The starting design was a 94-residue minibinder modelled against a septal ring lytic transglycosylase RlpA family lipoprotein from Nitriliruptoria, possibly a single domain of that protein.

Target sequence: MPRPGRQDNTGRGGSARVRGRRTACGTVFDPAELTLASRELKCGTRVRITGPTAASVDATVTDWAPAEWTGRRFDLSQATFESIHHLGAGVIDVTVTVRD

Starting design: GRKEGEYINPKGLKFKYTIEPPPKELFPENLPYSFFYLELKKGKKTEPLDLSLNVDYEKEKKQIEEAIDFLKKAVKENKSKEEIEKTIEKIFSQ

Predicted starting complex, target first:
């Protein structure tokens, strides 16, 4: 089932997340991997993420973010964001669809 | 569990953070807390900065305190996003 949500133009994907630290799923964060953070999907969930231009990318849920008070639903890694939109964009809307 | 704070400097820049554990049902790796977030104004517009990392609250308490103190100063002094990110990375790489 498609899950619409806003993704900030941070494209940096939790850009303050420190390379090399463990994620909430026990993986090591690498901004070059195709990953995302969610508050709603469990670790290891495979998803397809579709951006405003209809470009899409497959990624894996590896982390718990962003905080609810941000008003955002997902945080994409830099590689994931760059796959569907340029990093200089403002806030973009995405649709996240669970695969399998 | 949940801890939070907020600071707004006289120029309307704000620092807000939340430290909270992830739900174990969805995130079975037992990381006690996530720590984030800061909103910055750069020039004529506000540019948000998301800080998100998982911390061991008991073992990294001093690093967390140092980061909070730094972020309050960074907002007061209007430090750049890049400087903030670099400094936070350094604090948590010790």

The binder's strand residues K16, T18 and Y37 lay against target W69, while its E20, P22 and P23 covered target W64. Further along the loop, binder L26 met target E40 and K42, and binder F27 rested on target A24, C25, C43, D63 and W64. Binder L53, N54, E60 and F92 gathered around target R21, and binder D50 formed a salt bridge with target R72.

All structures and binding effects described here were computed, not observed experimentally. Each variant was built from, and compared with, the best design up to that point, called the working design.

## Variant 1: R2W/E60L

Binder R2, in a loop, had no stable target contact, whereas E60, in the first helix, formed a salt bridge with target R21. With R2W/E60L, the binder was predicted to bind far worse. No reliable complex emerged. Leucine cannot pair with arginine's charge, a plausible cause, although the tryptophan may have contributed.

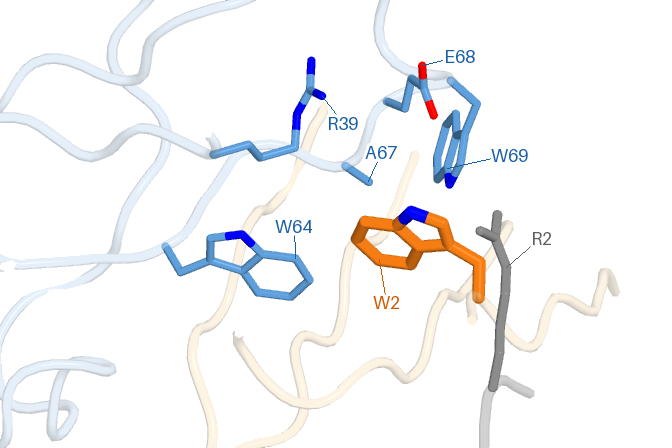
R2W near target R39, W64 and W69, with the old side chain in gray, the new one in orange and target residues in blue. Each close-up shows one of several predicted models, with close polar atoms joined by dashes; some don't hold up in repeat predictions, and the text doesn't count them.

## Variant 2: P22S/P23L/P48V/K81I

The binder's loop prolines P22 and P23 lay on target W64, while P48 grazed target R12 and helical K81 brought a like charge near it. Predicted engagement of the target waned, and the binder's placement became uncertain. Proline stiffens a loop and stacks well on aromatic rings, so losing the pair may have outweighed any relief of repulsion.

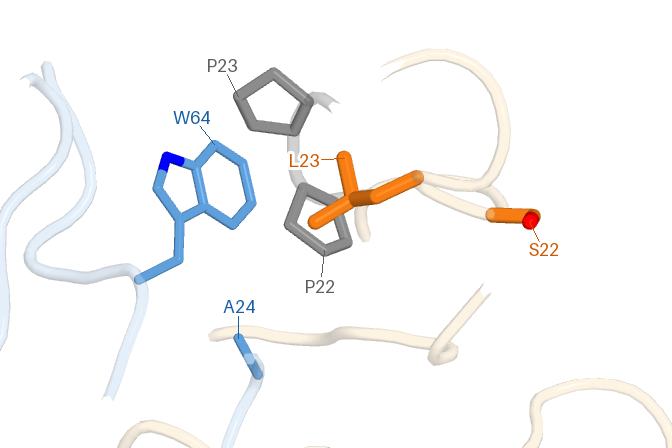
P22S and P23L beside target A24 and W64, with the variant laid onto the earlier pose.

## Variant 3: L53M/V55I

In the binder's fourth strand, L53 leaned on target R21 and V55 only brushed it. The L53M/V55I variant was expected to bind about as well as the working design, and was not retained. M53 lightly touched target V18 and R21, and I55 remained marginal. Both substitutions preserved hydrophobic character, which probably sufficed.

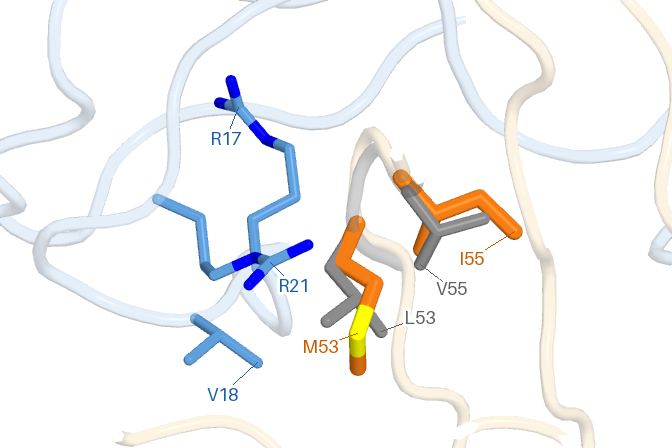
L53M and V55I with target R17, V18 and R21.

## Variant 4: P23E/L53Q

Binder P23 contacted target W64, and L53 contacted target R21. Edited by P23E/L53Q, the binder was predicted to bind much less strongly. The model could not settle on an arrangement. Polar side chains had replaced nonpolar ones at two separate patches, and either could have been responsible.

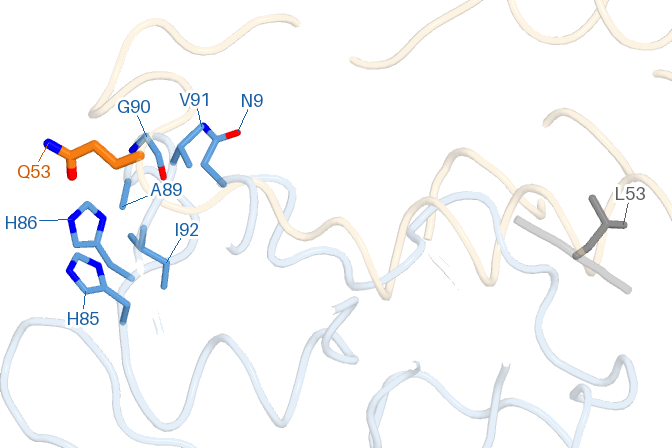
L53Q with target N9, H85, H86 and I92, the variant being laid onto the earlier pose.

## Variant 5: P21E/E29G/Q63E/E65K

Binder loop residues P21 and E29 skimmed target W64 and A24, respectively, while helical Q63 and E65 made no lasting contact. Relative to the working design, predicted binding was essentially unchanged, and the substitutions were set aside. E21 still skimmed target W64, and the others made no persistent contact. These positions seemed peripheral enough to accept changes in charge.

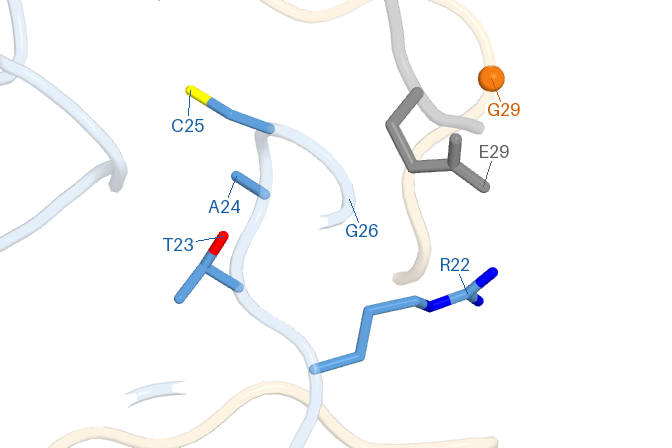
E29G beside the target segment from R22 to G26.

## Variant 6: T18Y/P22W/P48H/N54L

Binder T18 hydrogen-bonded to and lay against target W69, P22 covered target W64, P48 grazed target R12, and N54 had a backbone hydrogen bond to target R21. With all four substitutions, the binder was predicted to bind far worse. No dependable pose was found. Aromatic replacements may have crowded the target's tryptophans, but no single cause could be separated.

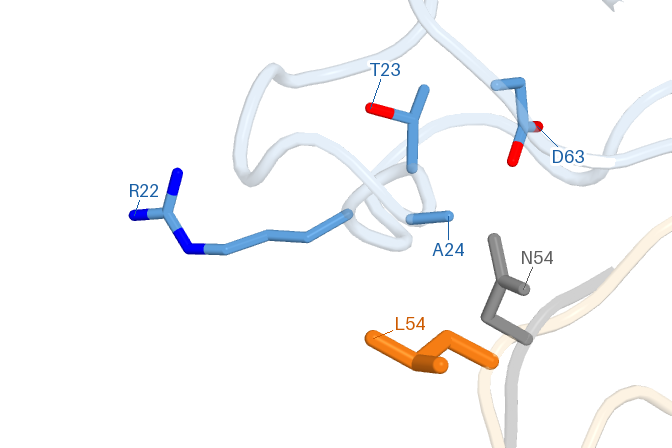
N54L with target R22, T23, A24 and D63.

## Variant 7: Y37H/F92Y

Binder Y37, in the third strand, rested on target W69, and F92, in the second helix, met target R21 through packing and a backbone hydrogen bond. Modelled engagement of the target weakened. H37 stayed on target W69, but Y92 made only glancing contact with target R21. That loosening could explain the decline, as could the smaller ring at binder position 37.

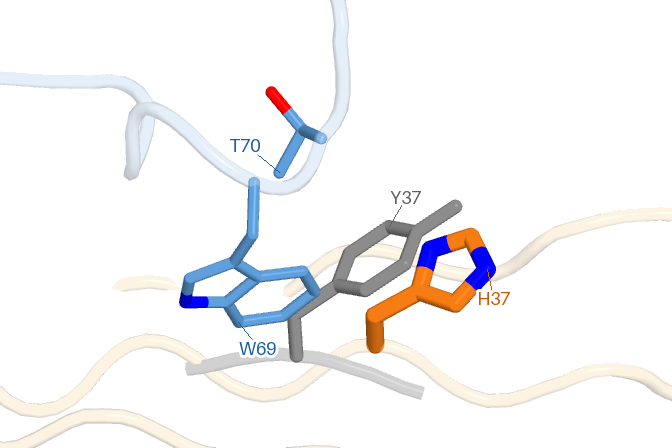
Y37H against target W69 and T70.

## Variant 8: P22E/E60Y

Binder P22 sat on target W64, and E60 paired with target R21. The P22E/E60Y variant was expected to show much weaker binding than the working design. It had no well-defined position on the target. Both sites had been altered in earlier losses, consistent with a need for the proline, the acid or both.

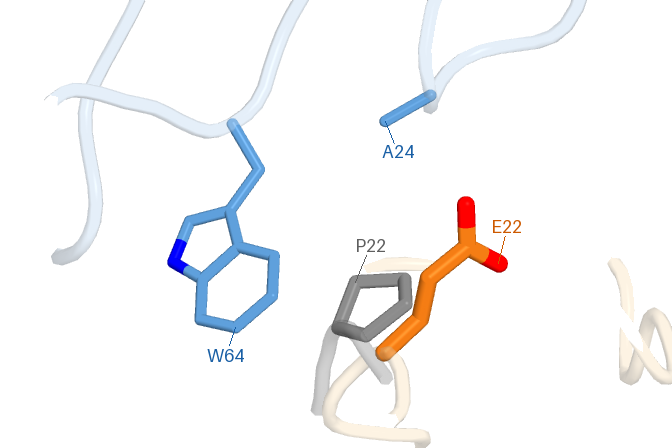
P22E near target A24 and W64.

## Variant 9: K16L/F92D

Binder K16, in the second strand, lay along target W69, while F92 lay against target R21. Carrying K16L/F92D, the binder was predicted to bind less strongly, and its pose was unresolved. Aspartate might seem a natural partner for arginine, but it lacks phenylalanine's broad packing surface. Leucine may also have lacked lysine's reach toward the tryptophan.

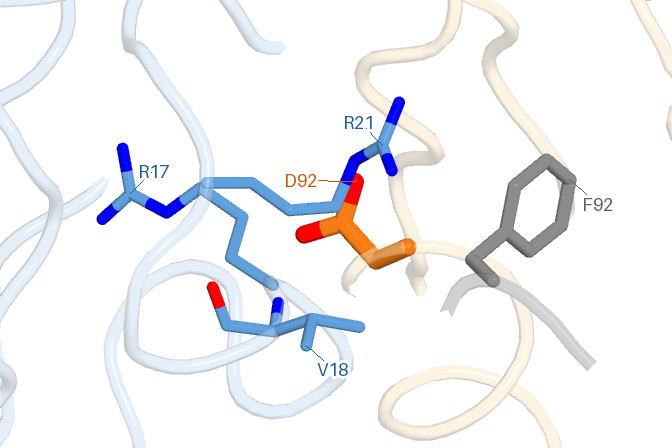
F92D with target R17, V18 and R21, the variant being laid onto the earlier pose.

## Variant 10: K3Y/F35H/L38I/E89N

The binder's strand residues K3, F35 and L38 had no consistent target contact, and helical E89 rested on target V18. Relative to the working design, predicted binding improved, and all four substitutions were carried forward.

H35 now packed against target W64 and A65, N89 only brushed target V18 and R19, and Y3 and I38 stayed out of contact. Elsewhere, binder Y33 reached target R22, Y37 reached target A67, and E39 reached target W69. The compact histidine may have let the sheet sit closer, although its effect was not isolated.

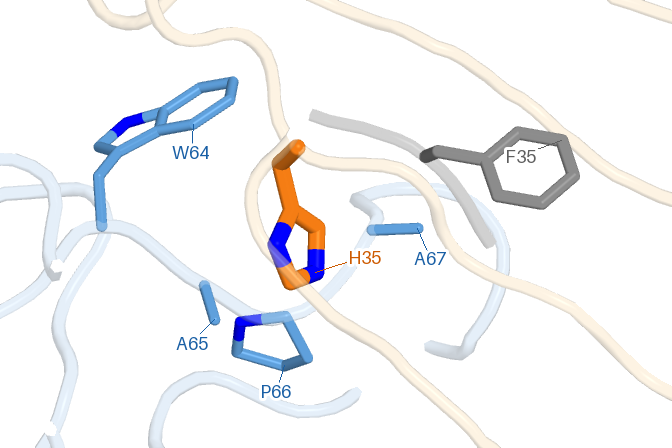
F35H with target W64, A65, P66 and A67, the old binder being laid onto the new pose.

## Variant 11: K16L/F27I/E39F/E60D

Binder K16 and E39 touched target W69, F27 spanned the target patch that includes A24, C43 and W64, and E60 paired with target R21. With these substitutions, the binder was predicted to bind worse.

The pose shifted. F39 stayed on target W69, but L16 and T18 lost it. I27 retained only target A24 and C43, and the shorter D60 paired with target R22 instead. Fresh contacts from binder L31 and N54 apparently did not compensate for the loosened hold on target W69 and R21.

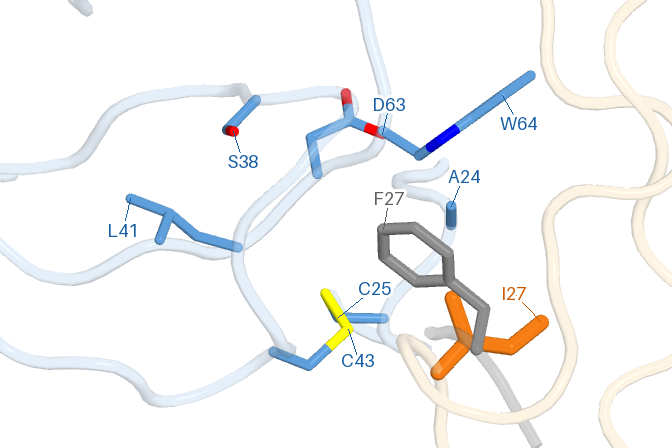
F27I among target A24, C25, C43, D63 and W64.

## Variant 12: Y33F/E39Q

Binder Y33, in a loop, lay on target R22, and E39 lay on target W69. Predicted engagement of the target intensified, and this variant became the working design. F33 and Q39 kept the same partners, while binder Y37 gained target A16. Shedding a hydroxyl and a charge may have made burial easier, though the contacts changed too little to show why.

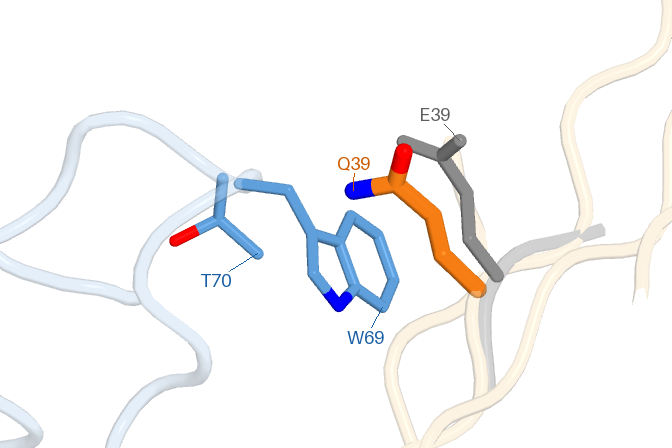
E39Q beside target W69 and T70.

## Variant 13: E4I/L31S/Q39E/E60F

Binder E4 had no regular target contact, L31 skirted target residues R22 to G26, Q39 touched target W69, and E60 paired with target R21. This variant was expected to bind far more weakly than the working design. No credible complex was obtained. Since earlier designs had docked with E39, the missing salt bridge was a likelier cause, as in the other variants with an uncharged residue at binder position 60.

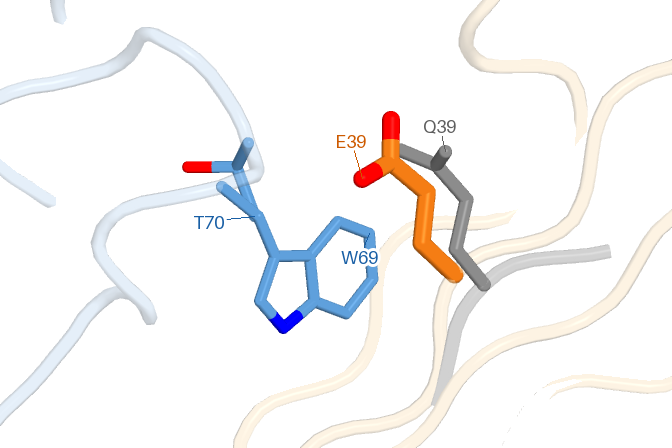
Q39E beside target W69 and T70.

## Variant 14: L26W/L53E

Binder L26 packed against target E40 and K42 and shared a backbone hydrogen bond with target C43, while L53 contacted target V18 and R21. After L26W/L53E, the binder was predicted to bind much less strongly, with no trustworthy pose. Tryptophan may have been too bulky for the loop's site. Glutamate, like glutamine before it, also removed hydrophobic surface that methionine had preserved.

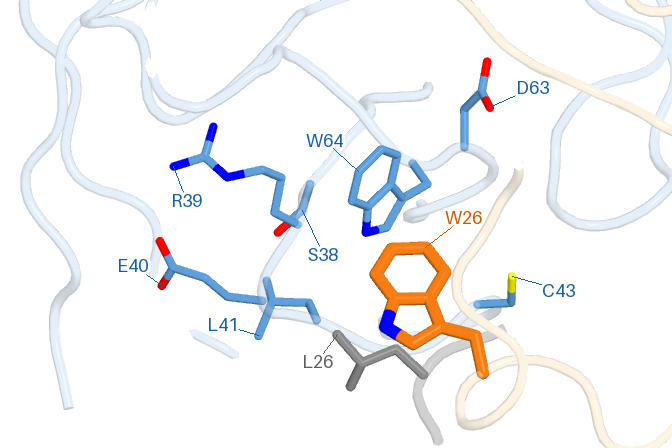
L26W with target R39, E40, L41, C43 and W64.

## Variant 15: L26D/F27A/S52D/N54V

Binder L26 and F27 occupied the surface around target C43. S52 made backbone hydrogen bonds with target A16 and V18, and N54 bonded to target R21, R22 and D63. Against the working design, predicted binding deteriorated sharply, and no docking was convincing. The aspartates would have approached acidic target residues, including E40 and D63, and valine cannot reproduce asparagine's side-chain hydrogen bonds. The individual contributions remained unknown.

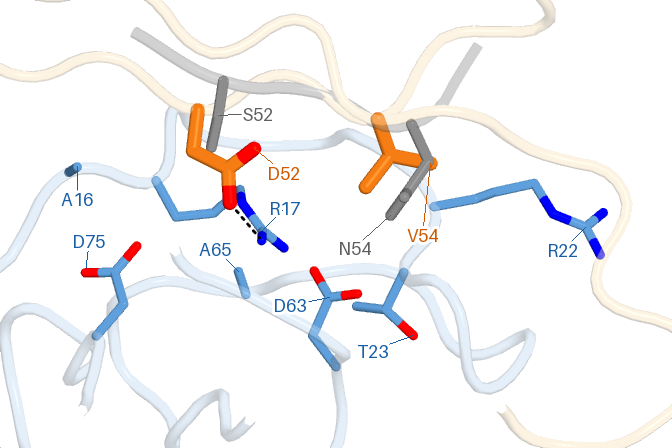
N54V and S52D with target A16, R22, D63 and D75.

## Variant 16: S52D/N54Y

Binder S52 paired with the target backbone at A16 and V18, and N54 linked target R21, R22 and D63. With S52D/N54Y, the binder was predicted to bind far worse.

D52 sat near the like charges of target D63 and D75. Y54 kept the backbone bond to target R21 and lay across target R22 to A24, but lost the other hydrogen bonds. Binder Y37 also left target A16, and L53 left target R21. Repulsion and lost polar pairing probably outweighed the added packing.

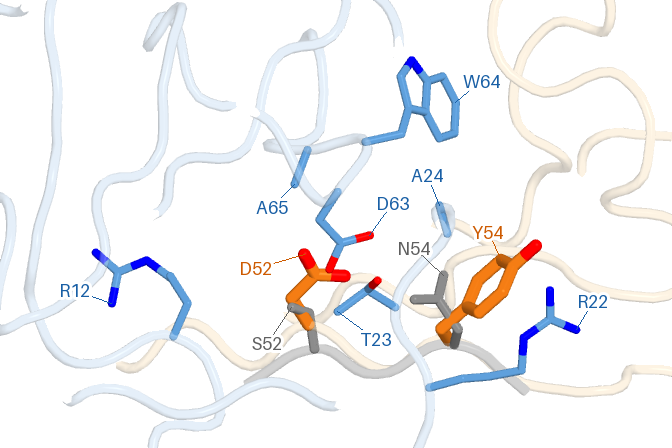
N54Y and S52D with target R22, T23, A24 and D63.

## Variant 17: F27A/N30D

Binder F27 covered target A24, C25, C43, D63 and W64, while N30, also in the loop, had no sustained contact. Predicted engagement of the target strengthened, and both substitutions were kept.

A27 touched only target A24, and D30 stayed out of contact. Binder D50 gained packing on target R72, while L53 lost target V18. The contacts did not readily explain the gain. The large ring was evidently dispensable here, which suggested that variant 15 had suffered from its other substitutions.

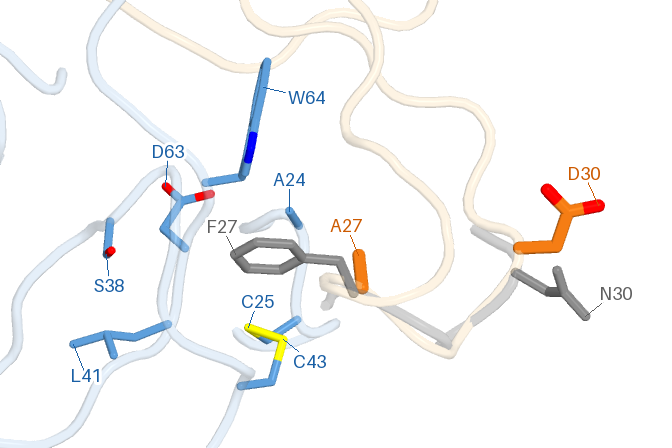
F27A among target A24, C25, C43, D63 and W64.

## The final design and the target's preferences

The best design overall was variant 17, which carried K3Y/F27A/N30D/Y33F/F35H/L38I/E39Q/E89N. It had a confidently modelled interface and was predicted to bind far better than the starting design.

Final design: GRYEGEYINPKGLKFKYTIEPPPKELAPEDLPFSHFYIQLKKGKKTEPLDLSLNVDYEKEKKQIEEAIDFLKKAVKENKSKEEIEKTINKIFSQ

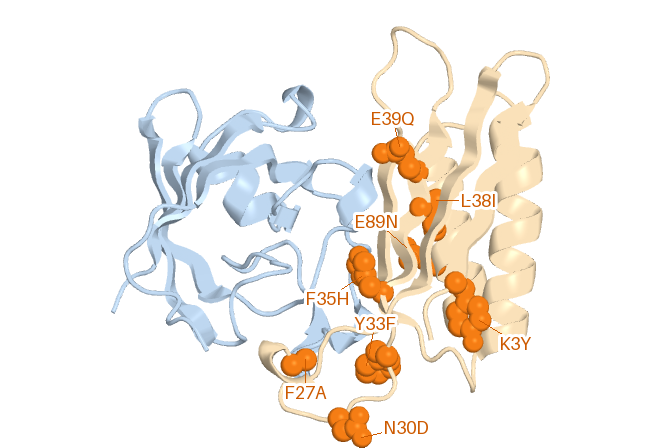
The whole final complex, with the target in pale blue, the binder in pale orange and side chains that differ from the start as orange spheres.

The predictions favored close coverage of the target's two tryptophans. Target W69 was held by the binder's long K16, hydrogen-bonding T18, aromatic Y37 and neutral Q39. Target W64 was covered by binder E20, P22, P23, L26 and H35, with the prolines and a medium-sized hydrophobic residue at position 26 apparently worth preserving. Alanine sufficed at binder position 27.

Around target R21, the predictions favored glutamate at binder position 60, leucine or methionine at 53 and phenylalanine at 92. They also favored small, neutral S52 and hydrogen-bonding N54 in the binder strand that met the target backbone. Binder F33 covered target R22, and the binder's acids E20 and D50 paired with target R39 and R72.

Because every variant combined substitutions, these preferences remained inferences. The predictions argued against replacing binder P22 or P23, removing the charge at position 60, making position 53 polar, or exchanging N54 for a hydrophobic or aromatic residue. They likewise disfavored an acid at binder position 52, where it faced target D63 and D75.